Nanobody variants against ribosomal protein uS17

The target was bacterial uS17, an RNA-binding protein of the small ribosomal subunit. The site lay mostly on its beta strands, where hydrophobic side chains and exposed backbone sit among charged residues.

Target sequence: MSNKKNKQSLIGKVVSAKMQNTVSVEVVRVIAHSVYKKRIKKHKKFLSHVSEVSPKIGDVVRITSTKPISKNKRWRVSEILQESNNLG

Starting nanobody: EVQLVESGGGVVQPGGSLRLSCAASGFTFSSYSMSWVRQAPGKGPEWVSSISSDGWNEMYADSVKGRFTISRDNSKNTLYLQMNSLRPEDTALYYCAKDGNLLRPTGRSSQGTLVTVSS

Co-folded model of the target and the binder:
């Protein structure tokens, strides 16, 4: 019974895969600044746990919030949405 | 119970435009990211686009980037896909999906909306 779980997901691109079972996913968010009437792009990198899928640098992935696996790892890669064609 | 109803498909010429809608009910729409997925005859599902719950994170497959625009209206529980510069390879059944394991609908009938791009 898990009807009370809140899950949030974001879509980003894998920018680093140097750690065991962990990738860094860069997510771009556009924030509207009402005072300046200007859209500001924010780039954040999220450490995301890897277990059942094997994402590579350049892949577009969905990350889903999870209970903290470690201090800085609160996300899991849930899907590879588009595989990178950059082999070289 | 989660219900997603797609509409707006049809037959268009190459270069044409369509706007798809997905009406959502049975869950707190504003709390979930949403996706469009398409499936051409004889092919597996292909991710098209996703949008975060607050609407500020949007991503597109390379094959549609620059031509398609995803959007949502959380006050109307509705997801949209604006499709411009349509090509014959965009011909597919289009459906929306709630966040989670979106490329594999789990036993619920997804009706989708058919888009045919043909001259």
């Amino acid at each position: 019974m898990s009807n009370k779980k809140n899950k949030q997901s974001l879509i980003g691109k894998v920018v680093s895969a140097k750690m065991q079972n962990t990738v860094s996913v860069e997510v771009v968010r556009v924030i509207a600044h009402s005072v300046y009437k200007k859209r500001i792009k924010k780039h954040k990198k999220f450490l995301s746990h890897v277990s059942e899928v094997s994402p590579k640098i350049g892949d577009v992935v969905r990350i889903t919030s999870t209970k903290p696996i470690s201090k800085n790892k609160r996300w899991r890669v849930s899907e590879i949405l588009q595989e990178s064609n950059n082999l070289g | 119970e989660v219900q997603l109803v797609e509409s707006g498909g049809g037959v268009v010429q190459p270069g044409g435009s369509l706007r798809l809608s997905c009406a959502a009910s049975g869950f707190t729409f504003s709390s979930y990211s949403m996706s469009w997925v398409r499936q051409a005859p004889g092919k597996g599902p292909e991710w098209v686009s996703s949008i975060s719950s607050d609407g500020w994170n949007e991503m597109y497959a390379d094959s549609v980037k620059g031509r398609f625009t995803i959007s949502r209206d959380n006050s109307k529980n509705t997801l949209y896909l604006q499709m411009n510069s349509l090509r014959p390879e965009d011909t597919a059944l289009y459906y929306c999906a709630k966040d989670g394991n979106l490329l594999r609908p789990t036993g619920r009938s997804s009706q989708g909306t058919l888009v045919t791009v043909s001259s």

All structures here were modeled, and every effect on binding is a prediction rather than a measurement. Numbering runs sequentially along each chain, not by an antibody scheme.

In the starting model, nanobody W47 rested against target V60, L81 and Q82, while S50, W56, N57 and M59, in and around CDR2, met the target strands carrying I11, V28 and V60. Each design was made by mutating the incumbent, the best nanobody so far, and was compared with it.

The first design, N57R, replaced a CDR2 asparagine that lay against target L10 and hydrogen-bonded to the backbone of I11 and V28. Predicted binding was sharply reduced. The complex could not be modeled reliably, probably because a long, charged arginine cannot reproduce the close backbone bonds of a short amide.

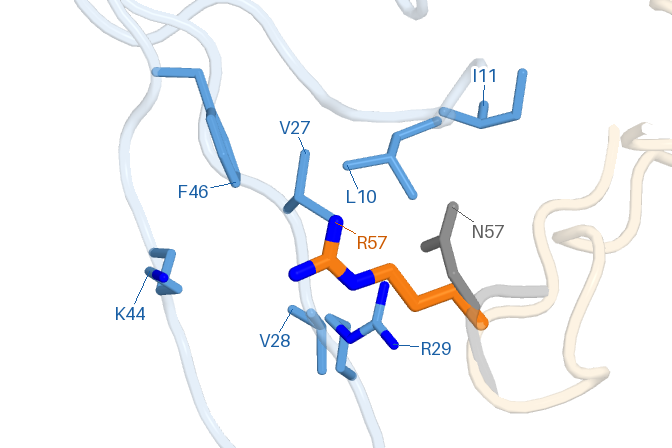
N57R is laid onto the earlier pose, with the old side chain gray, the new one orange, and target residues including L10, I11 and V28 blue. Throughout, dashed lines are the polar contacts of just the one model drawn; a bond that most other predictions lack is treated as absent in the text.

W56E + G100Y changed a CDR2 tryptophan whose backbone paired with that of target V30, and a CDR3 glycine that grazed target R62 and E79. The calculation strongly disfavored the pair. No dependable pose emerged, and this design alone could not show which mutation was responsible.

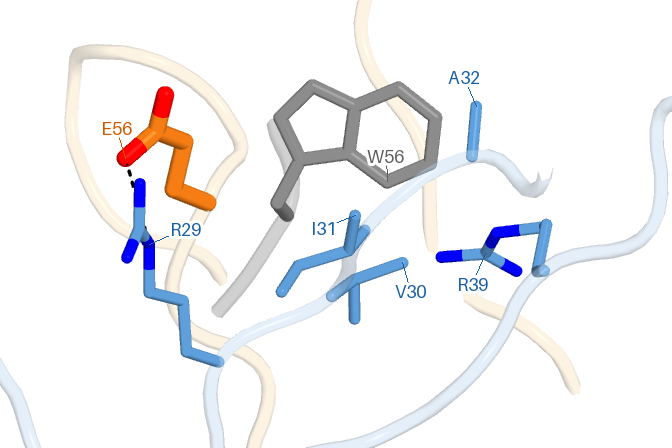
W56E is shown with target R29, V30 and I31.

D99K + L102E altered the charges of CDR3, where D99 had lightly touched target R62 and L102 had brushed target E79. Predicted binding fell steeply, and the docking became uncertain. Repulsion is a plausible cause, since lysine would have faced an arginine and glutamate another glutamate.

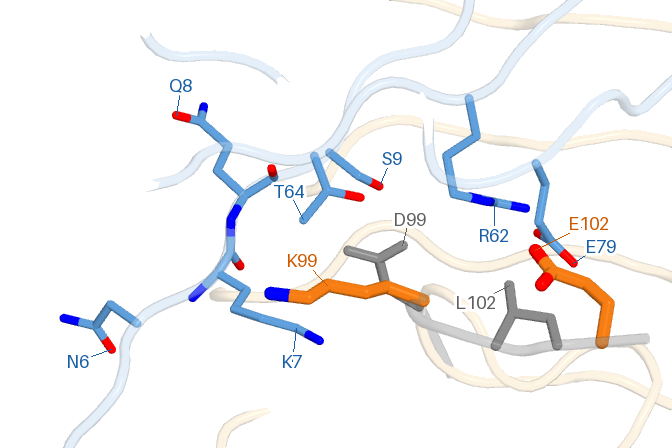
D99K + L102E is laid onto the earlier pose near target R62 and E79.

G100R changed only the glycine that skimmed target R62 and E79. It was expected to hurt binding badly. There was no trustworthy structure to inspect, but the loop may need glycine's small size or backbone freedom here.

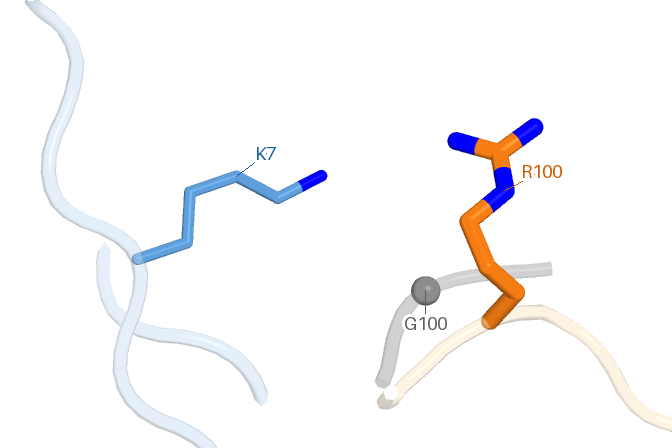
G100R is laid onto the earlier pose beside target K7.

S52T + L102F enlarged two residues with only glancing contacts, S52 in CDR2 with target S9 and L102 with target E79. Predicted binding was reduced. This design also lacked a reliable pose, leaving the cause unresolved, and the starting nanobody remained the incumbent.

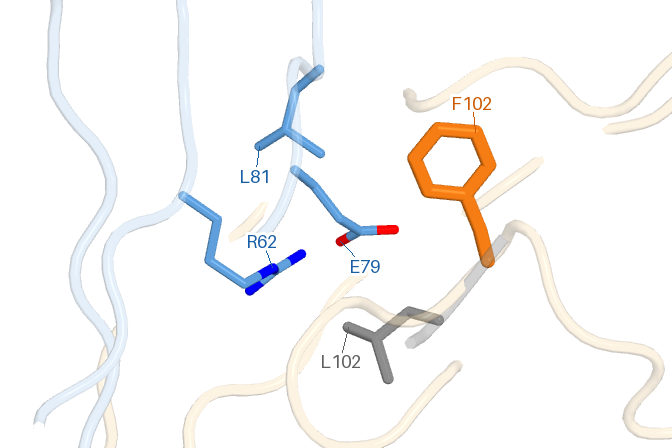
L102F is laid onto the earlier pose among target R62, E79 and L81.

S33I + W56E replaced a CDR1 serine that scarcely reached target R62, along with the tryptophan backbone-paired to target V30. The calculation favored this design, and it became the incumbent. I33 nestled against target S9, L10, I11 and R62, while E56 kept the backbone bond and added a salt bridge to target R29. Either better packing or charge pairing could have helped. The result also cast suspicion on G100Y in the earlier pairing with W56E.

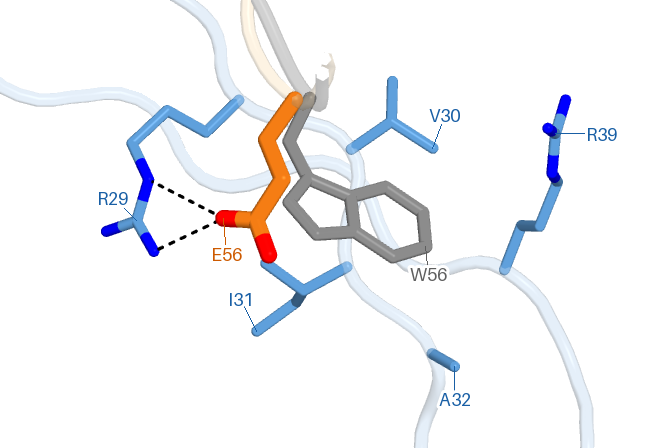
W56E is shown beside target R29, V30 and R39.

E56Y + N57W put aromatic rings in place of the glutamate paired with target R29 and the asparagine bonded to the target backbone at I11 and V28. Predicted binding was reduced. Y56 leaned on R29, and W57 spread over a target patch including L10, V27 and F46, but the nanobody shifted and lost packing on target V60, R62 and L81. The added surface apparently could not repay those losses and the asparagine's missing bonds.

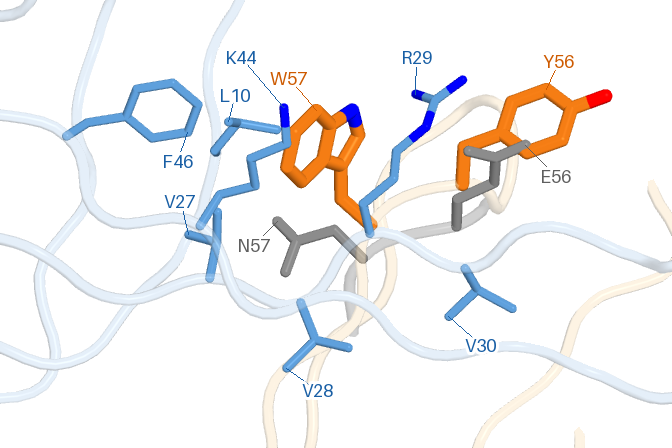
E56Y + N57W is shown with target L10, V27, R29 and F46.

G100F replaced the CDR3 glycine, which now lay at the fringe of target E79 and L81. The calculation disfavored it. The ring made only marginal contact, and although M59 gained packing on target K13, W47 lost target L81, and the backbones of D62 and D99 lost their bonds to target Q82 and R62. Bulk here seemed to unsettle the surrounding interface.

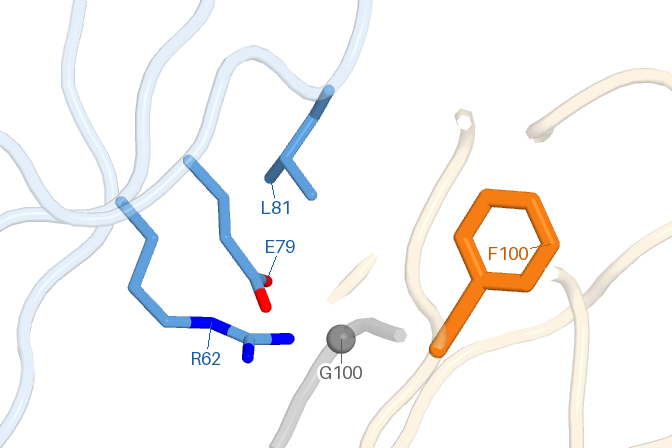
G100F is shown near target R62, E79 and L81.

S31D + E56K changed a CDR1 serine that brushed target N6 and K7, and reversed the charge that paired with target R29. Predicted binding was essentially unchanged, so the incumbent stayed. D31 remained peripheral, while K56 sat near the like charge of R29 but kept its backbone bond to V30. The salt bridge therefore looked dispensable, although D31 or new packing of L102 on target L81 might have masked a cost.

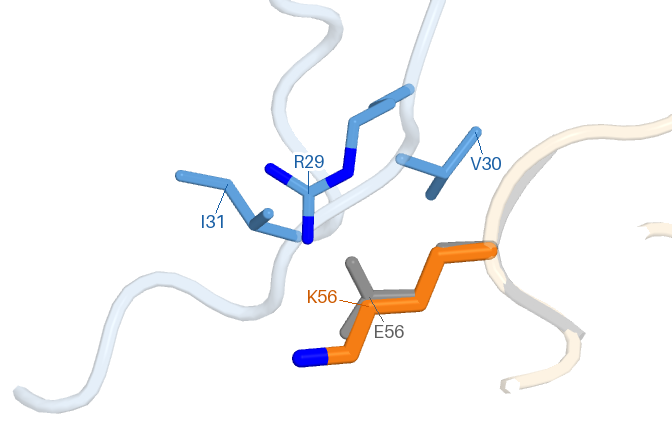
E56K is shown with target R29, V30 and I31.

N57M + M59W replaced the asparagine bonded to target I11 and V28 and a methionine that covered target I11, G12 and V60. The pair was expected to hurt binding. In a shifted pose, M57 lay against target R29 and W59 both touched I11 and bonded to its backbone, but nanobody I33 and S50 lost their hold on I11. Losing the amide was again a likely cause, though the larger residue at 59 may have contributed.

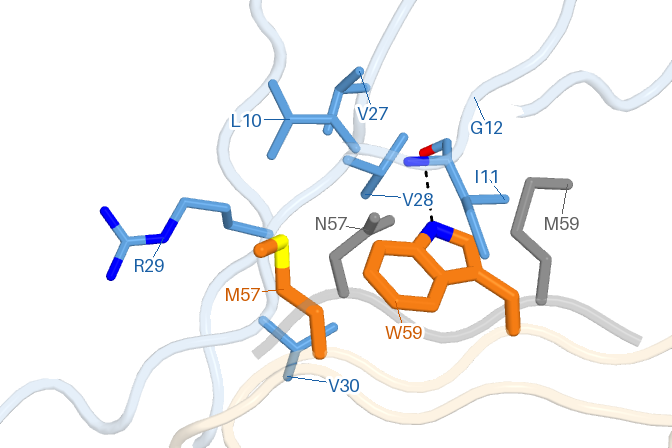
N57M + M59W is shown with target I11, G12, V28 and R29.

E58M changed a CDR2 glutamate that had no lasting contact with the target. Predicted binding improved, and the mutation was carried forward. M58 packed against target V30, and L102 settled onto target L81. A flexible, nonpolar side chain presumably suited the valine better than a carboxylate did.

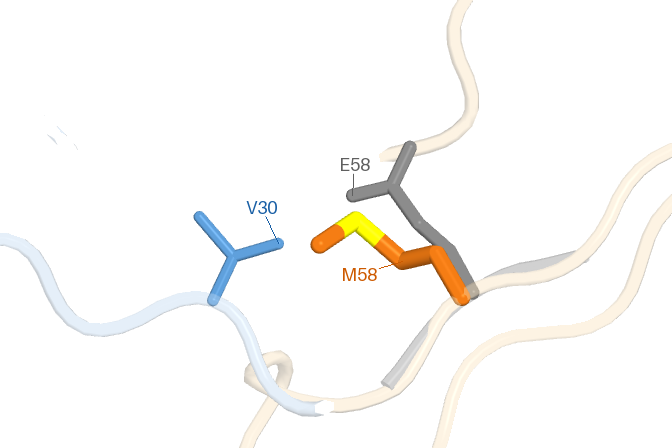
E58M is shown next to target V30.

I33S restored serine where isoleucine had been lying across target S9, L10, I11 and R62. The reversal was disfavored by the calculation. Serine only just reached S9 and R62. Because it was made alone, this mutation showed that the larger side chain mattered in its own right, most likely by filling space against the strand.

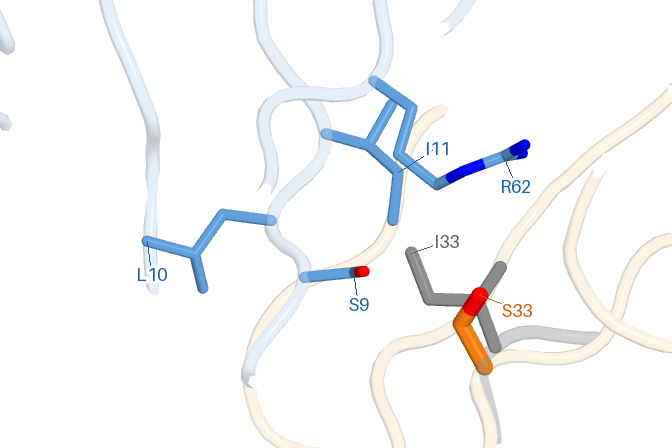
I33S is shown against target S9, L10, I11 and R62.

S52N + E56W changed a serine in faint contact with target S9 and I11, and the glutamate bridged to target R29. The calculation had no clear preference, and neither mutation was kept. N52 stayed marginal, while W56 lay on target L10 and R29 and retained the V30 backbone bond. That packing may have offset the loss of the salt bridge and of hydrogen bonds to target E79 and Q82.

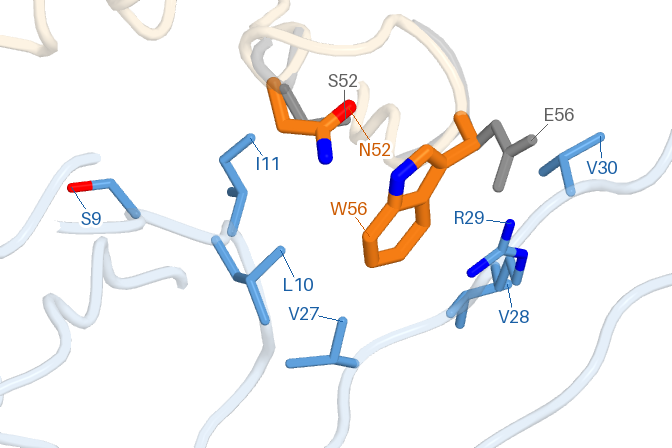
S52N + E56W is shown with target S9, L10, R29 and V30.

N57W + G100H replaced the asparagine that gripped the target backbone at I11 and V28, and the glycine bordering target E79 and L81. Predicted binding was greatly reduced, with no credible pose. Both positions had resisted substitution individually, so both mutations may have done harm.

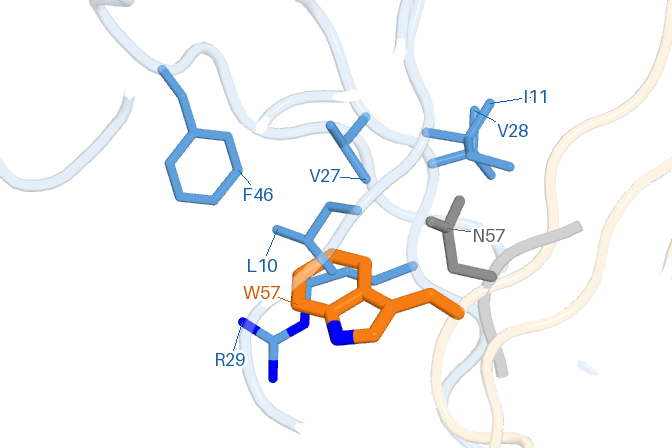
N57W is shown among target L10, I11, V28 and F46.

S50T + E56Q made conservative changes to a serine resting on target I11 and the glutamate paired with target R29. Predicted binding stayed about level, and the incumbent was retained. T50 still met I11, and Q56 hydrogen-bonded to R29 while keeping the V30 backbone bond, though I33 and M58 lost packing. Once more, position 56 did not appear to need a negative charge.

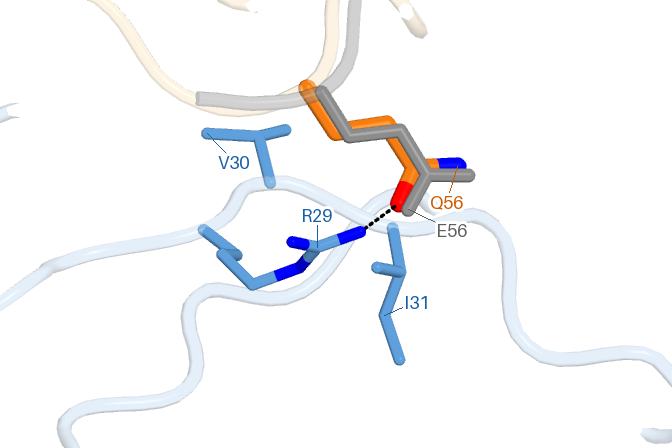
E56Q is shown beside target R29, V30 and I31.

T106G removed a CDR3 side chain that made no persistent contact with the target. It was expected neither to help nor to hurt, and was not kept. The glycine made no steady contact either, consistent with a position outside the interface.

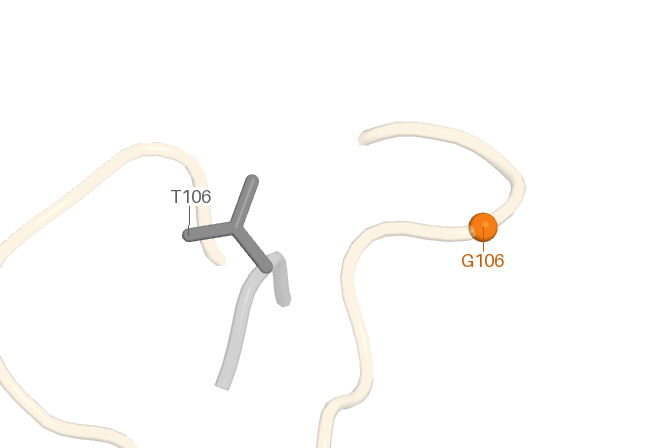
T106G is shown with the old nanobody laid onto the new pose and no target residue near enough to draw.

I33L + N101G reshaped the side chain covering target S9, L10, I11 and R62, and trimmed a CDR3 asparagine that grazed target E79. Predicted binding improved, making this the incumbent. L33 held S9 through I11 but gave up R62, against which nanobody D99 now packed. G101 itself hardly touched the target, yet the backbones of its neighbors G100 and L103 gained hydrogen bonds to target E79. Glycine may have let the loop wrap around that carboxylate, but neither mutation was tested alone.

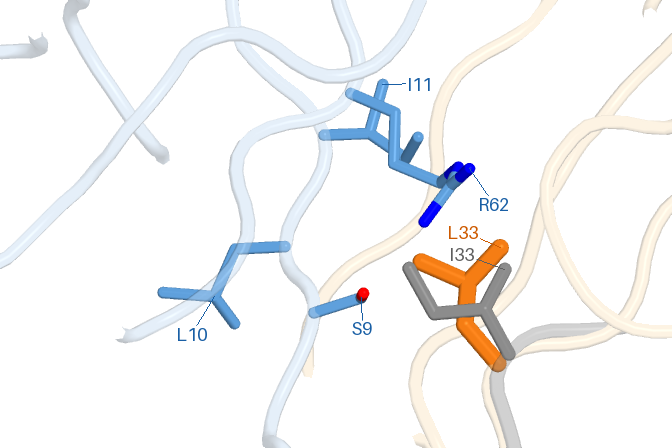
I33L is shown against target S9, L10, I11 and R62.

That design was the best overall. It carried S33L + W56E + E58M + N101G relative to the start, its predicted binding was greatly improved, and its interface was modeled with confidence.

Final nanobody: EVQLVESGGGVVQPGGSLRLSCAASGFTFSSYLMSWVRQAPGKGPEWVSSISSDGENMMYADSVKGRFTISRDNSKNTLYLQMNSLRPEDTALYYCAKDGGLLRPTGRSSQGTLVTVSS

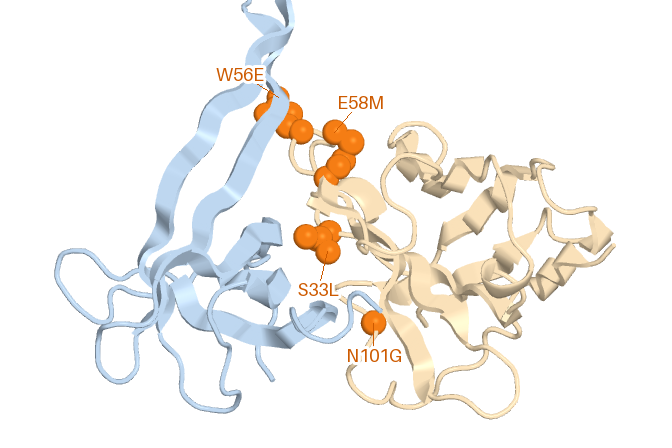
The whole final complex is shown with the target pale blue, the nanobody pale orange, and side chains that differ from the start as orange spheres.

Taken together, the predictions favored a binder that covered the target's nonpolar strand surface and hydrogen-bonded to its exposed backbone. On the nanobody, that meant leucine or isoleucine at 33 over target S9 to I11, asparagine at 57 for the backbone of target I11 and V28, and W47, S50 and M59 across target I11, V60 and L81. Methionine was preferred to glutamate at 58, although its contact with target V30 was not evident in the final model. Position 56 accepted acidic, basic, polar and aromatic side chains, each keeping the backbone bond to V30.

In CDR3, the favored arrangement had D99 salt-bridged to target R62, glycines at 100 and 101, L102 against target L81, and the loop backbone bonded to target E79. The predictions argued against bulk at 100, serine at 33, larger replacements for N57, and the pairing of a positive charge at 99 with a negative one at 102.